Mutations in a minibinder against a bacterial FHA domain-containing protein

Target, a bacterial FHA domain-containing protein: MSDLSGGNSTTSISIKRDLPTPVPERTLENLSPADRGVINELGDDSALLLVQKGPNAGARYLLNSDITTVGRNPENDIFLDDVTVSRKHAEFRRNGRLFTVKDNGSLNGTYVNGDIAESTELVNGDSVQIGKYRLLFMTNGGKK

Starting binder: MRELTEEEREIYDKALLEVLGLKKLSKEEKNFIQNNPYAALQLAQTVAGGGAIKLFRKYESEGVNKFIKELIKIVKEEKERRKKKKQQ

Folding the sequences together gives this model.
Amino acid sequence: MSDLSGGNSTTSISIKRDLPTPVPERTLENLSPADRGVINELGDDSALLLVQKGPNAGARYLLNSDITTVGRNPENDIFLDDVTVSRKHAEFRRNGRLFTVKDNGSLNGTYVNGDIAESTELVNGDSVQIGKYRLLFMTNGGKK
Amino acid sequence: MRELTEEEREIYDKALLEVLGLKKLSKEEKNFIQNNPYAALQLAQTVAGGGAIKLFRKYESEGVNKFIKELIKIVKEEKERRKKKKQQ
């Protein structure tokens, strides 16, 4: 499957006259019913990560602990099995209702909205890059 | 782990809605999960994060019905923990 970014239509010539059909990247504007269901059930001290781009695009990870580890080591809470991800790459940290992502000295770095991040507060809709994975950070911003 | 197929993703989405109390899976949908370990593993990772491997072992050993019940229990227990914290 080819990945076409941007544009108003899929441009295609198929091998057998089929158009390539890029899978739309998940954004805040095109969340699935399951995405919305999870978000609506989030407490004010929880958040959701959705893999926008990467080997397991569409996967979701619930952030409901004070520390959630992420890396290529299977012992991490979020296991991202790819060589571009350091073994203990980063941590998502919760303090009350606030989340930060903290890079643990990873080889390729951690980026928030395209900017290199050592320790960065996250808000709904932020994009976190870890290796080839791009993760959408989401909260239930209107929750009582 | 590889990307889920469209069929696996659809069932994963529906299973997640049942775990959240928003839908009920049909017998056919549960049977599909029973036979599709990638969808089950992804569901465990979504709900339990680092505890997913232990839960996936339950799916393998005890079947889909007990697996789904355990996921529902985890979600309910977290909601109750949050209520107690706010009361204190």
């Amino acid at each position: 499957m080819s990945d076409l970014s941007g544009g108003n239509s899929t441009t295609s010539i198929s091998i057998k006259r089929d158009l390539p059909t890029p899978v739309p990247e998940r954004t805040l504007e095109n969340l699935s019913p399951a995405d919305r269901g999870v978000i609506n059930e989030l407490g004010d001290d929880s958040a959701l990560l959705l893999v926008q781009k990467g080997p397991n695009a569409g996967a979701r990870y619930l952030l409901n602990s004070d520390i959630t580890t992420v890396g290529r080591n299977p012992e991490n809470d979020i296991f991202l099995d790819d060589v571009t991800v350091s073994r203990k790459h980063a941590e998502f940290r919760r303090n009350g209702r606030l989340f930060t992502v903290k890079d643990n000295g990873s080889l390729n770095g951690t980026y928030v909205n395209g900017d290199i991040a050592e320790s960065t507060e996250l808000v709904n809709g932020d994009s976190v890059q870890i290796g080839k994975y791009r993760l959408l950070f989401m909260t239930n911003g209107g929750k009582k | 782990m590889r990307e889920l197929t469209e069929e696996e993703r659809e069932i994963y989405d529906k299973a997640l809605l049942e775990v959240l109390g928003l839908k009920k899976l049909s017998k056919e949908e549960k049977n599909f999960i029973q036979n599709n370990p990638y969808a089950a593993l992804q569901l465990a990772q979504t709900v339990a994060g680092g505890g997913a491997i232990k839960l996936f072992r339950k799916y393998e050993s005890e079947g889909v019905n007990k697996f789904i019940k355990e996921l529902i229990k985890i979600v309910k227990e977290e909601k109750e923990r949050r209520k107690k914290k706010k009361q204190q």

All structures and binding outcomes here are computational predictions, and none has been measured.

(1) Mutation K79T is predicted to underperform the reference, meaning the best design so far, here the starting binder. Lys79, in binder helix 5, forms a salt bridge with target Glu41. Threonine is short and uncharged, and the mutant cannot be placed reliably on the target, which suggests that the bridge helps anchor this helix.

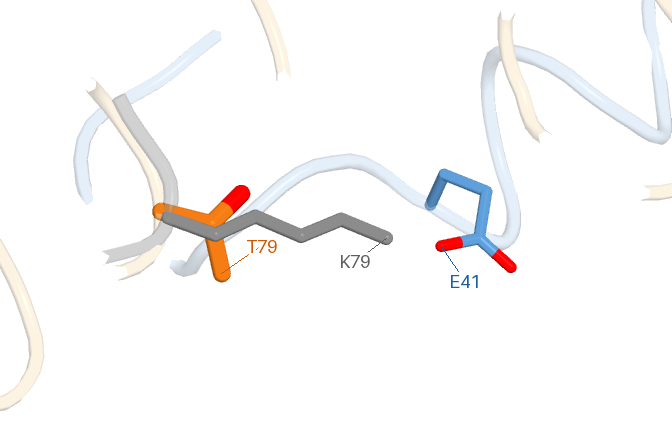
K79T overlaid on the reference pose near target Glu41, with the old side chain gray, the new one orange and target residues blue. Throughout, dashed lines are the polar contacts of just the one model drawn; only those that persist from model to model count as bonds in the text.

(2) Modelling places R9K, K24E and F32L together above the reference. In helix 1, binder Arg9 hydrogen-bonds to the backbone of target Ala57 but lies near the like-charged target Arg26. Lys9 only grazes Ala57, and binder Asp13 gains a salt bridge with Arg26. Binder positions 24 and 32 make no lasting target contact before or after. Relief of repulsion is plausible, although no mutation is tested alone. All three are carried forward.

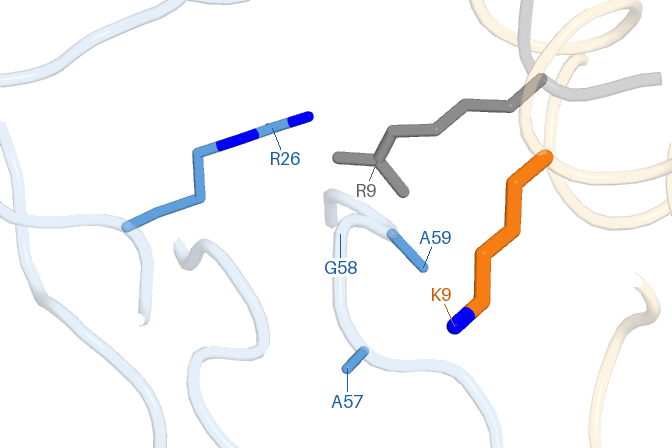
R9K with target Arg26, Ala57, Gly58 and Ala59.

(3) With L17G, L20V and R81Q in place, the binder is predicted to fall far short of the reference. Binder Leu17 rests against target Ala34, Leu20 covers target Gly37, Val38 and Glu41, and Arg81 pairs with target Asp45. The mutant has no dependable pose. Smaller side chains probably leave the target helix poorly covered, and glutamine removes a charge, but these effects cannot be separated.

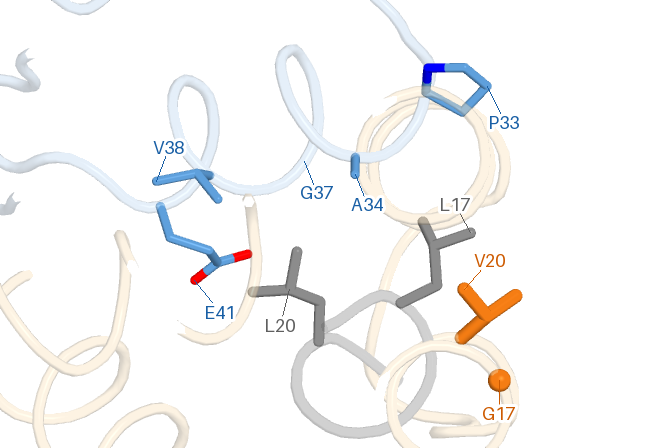
L17G and L20V overlaid on the reference pose, with target Ala34, Gly37, Val38 and Glu41.

(4) Mutation E3K has a predicted standing far below the reference. Glu3, in the binder's N-terminal loop, only brushes target Pro55, yet the charge reversal leaves the binding mode uncertain. So slight a contact does not explain the loss.

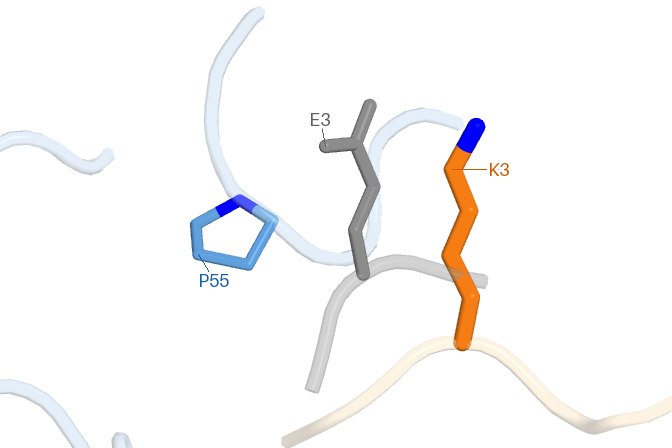
E3K beside target Pro55.

(5) The calculation puts Q42W, T46E and V47Y far below the reference. In binder helix 3, Gln42 and Thr46 hydrogen-bond to the backbone of target Arg60, Gln42 also lies against target Ala59, and Val47 skims target Leu62. No convincing complex emerges for the mutant. Bulky aromatics and a carboxylate may be hard to accommodate so close to the target strand.

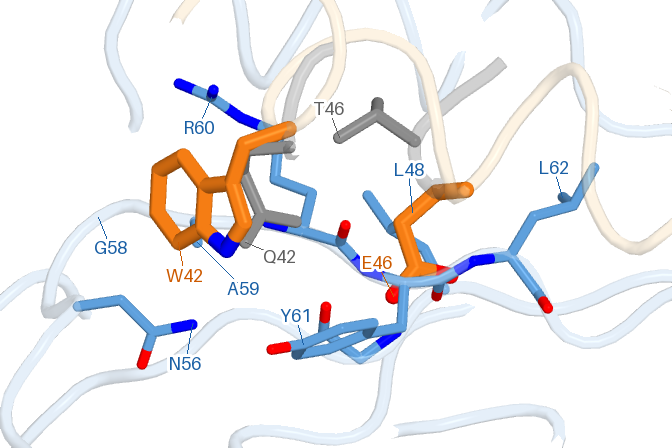
Q42W and T46E overlaid on the reference pose, with target Ala59, Arg60, Tyr61 and Leu62.

(6) With L22A, the binder is expected to perform far worse than the reference. Binder Leu22 sits in a loop and makes only marginal contact with target Gly37, which hardly accounts for the mutant's lack of a settled pose. The leucine may instead support the binder's own fold.

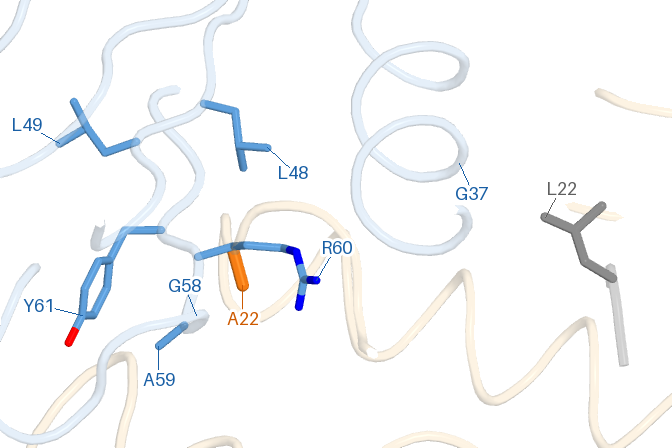
L22A overlaid on the reference pose, with target residues including Gly37 and Arg60.

(7) Mutation Q45M is predicted to underperform the reference by a wide margin. Gln45, in binder helix 3, leans on target Tyr61, whereas the methionine mutant cannot be positioned with confidence. Methionine has similar reach but lacks the amide, so polarity or exact shape may matter here.

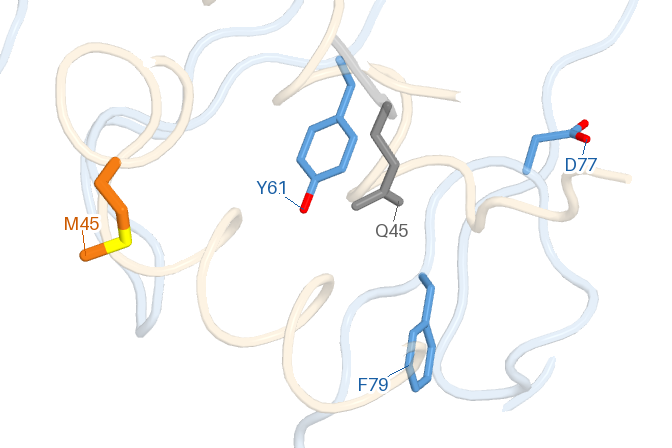
Q45M overlaid on the reference pose, with target Tyr61, Asp77 and Phe79.

(8) Modelling places T46V far above the reference. Binder Thr46 lies against target Arg60 and hydrogen-bonds to its backbone. Valine replaces the hydroxyl with a methyl group, keeping the packing and giving up the bond. Elsewhere, binder Leu17 gains contact with target Gly37, and binder Gly50 gains a backbone hydrogen bond to target Asn64. Binder Tyr12 and Leu16 lose their respective hydrogen bond and packing with Arg60, and binder Asp13 loses its bridge to target Arg26. A compact nonpolar side chain may seat helix 3 better against the strand, outweighing these losses. T46V is carried forward.

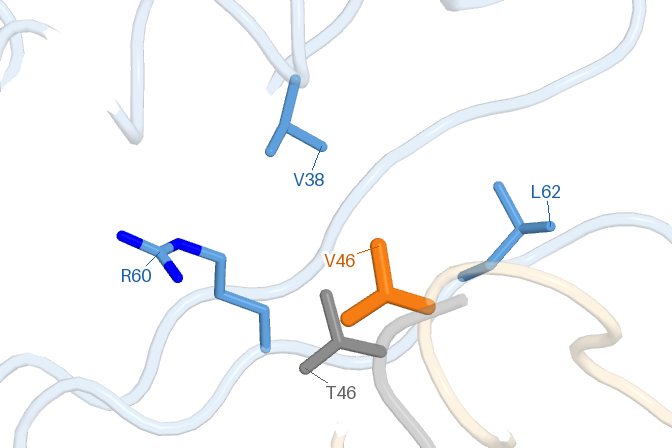
T46V with target Val38, Arg60 and Leu62.

(9) With R82S in place, the binder is predicted to trail far behind the new reference. Arg82, in binder helix 5, hydrogen-bonds to the backbone of target Glu41 and rests on target Gly43. Serine is probably too short to do either, and the mutant's placement is unresolved.

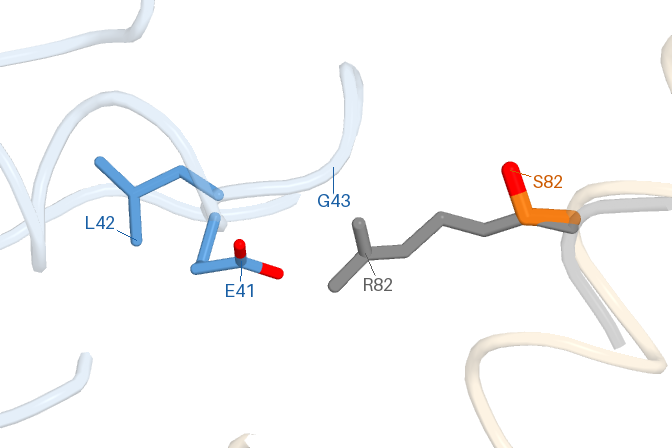
R82S overlaid on the reference pose, with target Glu41, Leu42 and Gly43.

(10) The set K14E, Q42R and Q45N has a computed standing far below the reference. Binder Lys14 has no persistent target contact, but Gln42 engages target Ala59 and Arg60, while Gln45 meets target Tyr61 and pairs backbone to backbone with target Leu62. The mutant yields no reliable complex. A longer, charged residue at 42 and a shorter one at 45 may disturb the fit along the strand.

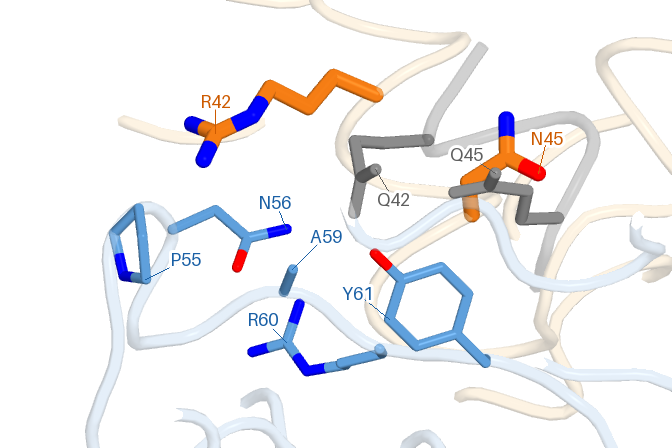
Q42R and Q45N overlaid on the reference pose, with target Ala59, Arg60 and Tyr61.

(11) The prediction puts E3L, D13M and L17K far below the reference. Binder Glu3 lies against target Asn56, Asp13 touches target Ala34 and forms a salt bridge with target Arg60, and Leu17 covers target Ala34 and Gly37. The mutations remove the bridging acid and put a charge on a nonpolar patch, and either could contribute to the absence of a well-defined pose.

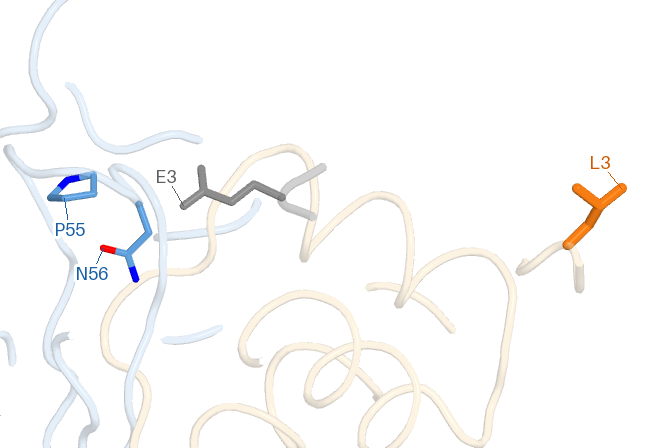
E3L overlaid on the reference pose, with target Pro55 and Asn56.

(12) With E28K, Y38W and A48K, the binder is expected to fare far worse than the reference. Binder position 28 still has no stable target contact, Trp38 grazes target Ala59 where Tyr38 also grazes target Asn56, and Lys48 retains the backbone hydrogen bond to target Asn64. Binder Val46 adds packing against target Val38. These modest changes do not explain the drop.

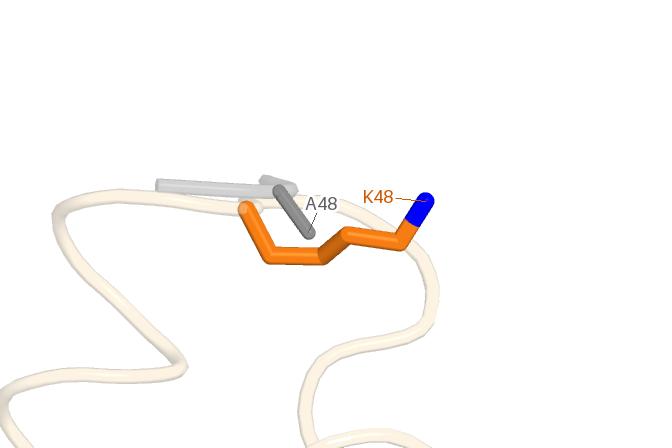
A48K, with no target residue near enough to be drawn.

(13) The set L17I, G49H and G50Q is predicted to underperform the reference greatly. Binder Leu17 covers target Ala34 and Gly37. In the loop after helix 3, Gly49 lightly touches target Leu62 and Asn64, and Gly50 makes a backbone hydrogen bond to Asn64. The mutant has no clear binding mode. The loop may need glycine's flexibility, or isoleucine may fit the target helix poorly.

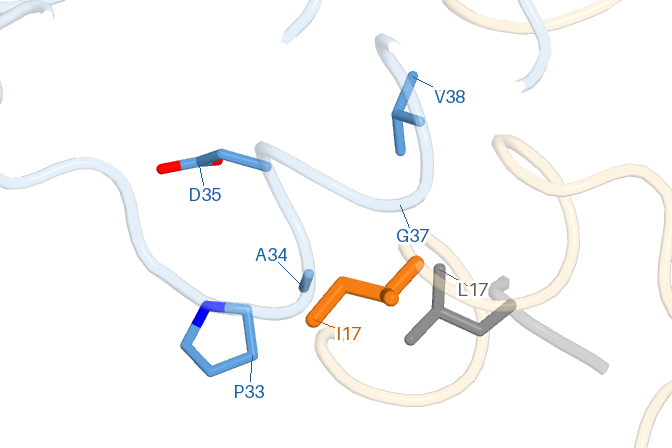
L17I overlaid on the reference pose, with target Ala34, Gly37 and Val38.

(14) Modelling places G51E about level with the reference. Neither residue at this binder loop position contacts the target consistently, which probably explains the tolerance. Binder Val46 gains contact with target Val38 without evident benefit, and the mutation is not kept.

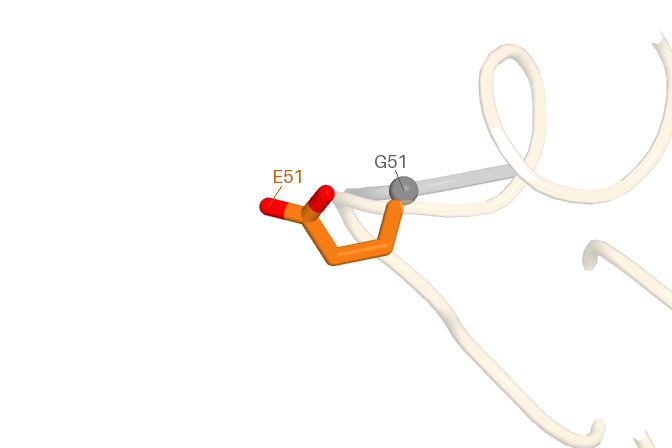
G51E, with no target residue near enough to be drawn.

(15) With R81T in place, the binder is predicted to roughly match the reference. Binder Arg81 forms a salt bridge with target Asp45, whereas Thr81 has no lasting target contact, and the bridge from binder Lys85 to target Asp44 also disappears. However, binder Glu78 no longer sits near the like-charged Asp45, and binder Leu16 and Val46 gain packing against target Arg60 and Val38, respectively. These changes may offset one another. The reference keeps Arg81.

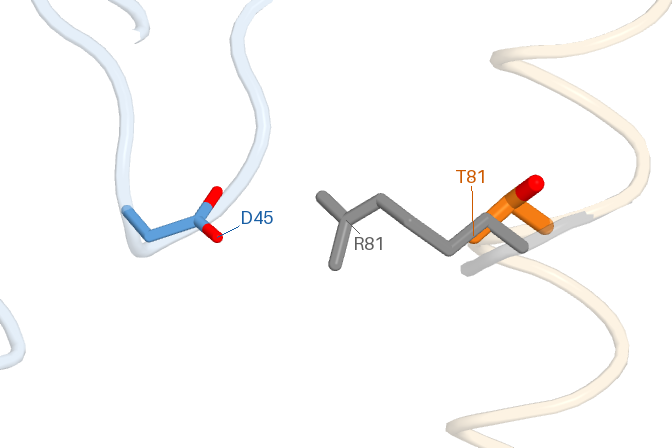
R81T beside target Asp45.

(16) The calculation puts E3F, D13G and R81K far below the reference. Binder Glu3 contacts target Asn56, Asp13 pairs with target Arg60, and Arg81 pairs with target Asp45, but the mutant cannot be placed reliably. Since position 81 tolerates threonine, the changes at 3 and 13 are the likelier causes. Glycine would remove the salt bridge and could also loosen helix 1.

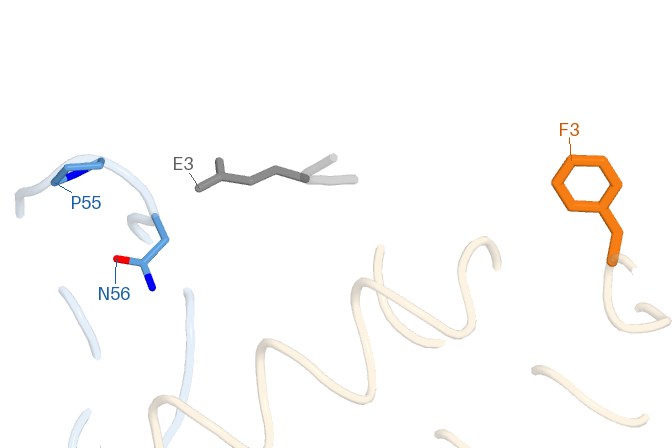
E3F overlaid on the reference pose, with target Pro55 and Asn56.

The best design overall is mutant 8, which carries R9K, K24E, F32L and T46V. Its interface is modelled with confidence, and it is predicted to bind far better than the starting binder.

Final binder: MRELTEEEKEIYDKALLEVLGLKELSKEEKNLIQNNPYAALQLAQVVAGGGAIKLFRKYESEGVNKFIKELIKIVKEEKERRKKKKQQ

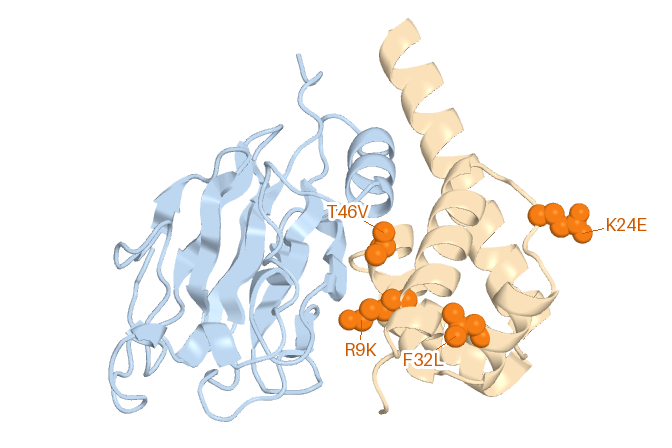
The final complex, with the target pale blue, the binder pale orange and side chains that differ from the start as orange spheres.

The predictions favor a binder that fits closely along the target strand from Ala59 to Leu62. The clearest gain comes from a small nonpolar valine at binder position 46, against target Arg60. Beside it, glutamine is preferred to methionine at 45, and Gln42 and the loop glycines 49 and 50 appear worth keeping, although they are changed only in combination. On helix 1, the favored design offers leucines at 16, 17 and 20 to the target helix around Ala34 and Val38, and an acid at 13 to target Arg60. Lysine may suit position 9, near target Arg26, better than arginine does. On helix 5, the long basic side chains of Lys79 and Arg82 are favored around target Glu41, whereas the salt bridge from position 81 appears dispensable.

The predictions disfavor shortening binder Lys79 or Arg82, reversing the charge of Glu3 and trimming Leu22, even though the last two make little contact with the target when tested alone. With less certainty about the individual mutations, they also argue against bulky or charged replacements along helix 3, and against shrinking or charging the interface leucines of helix 1.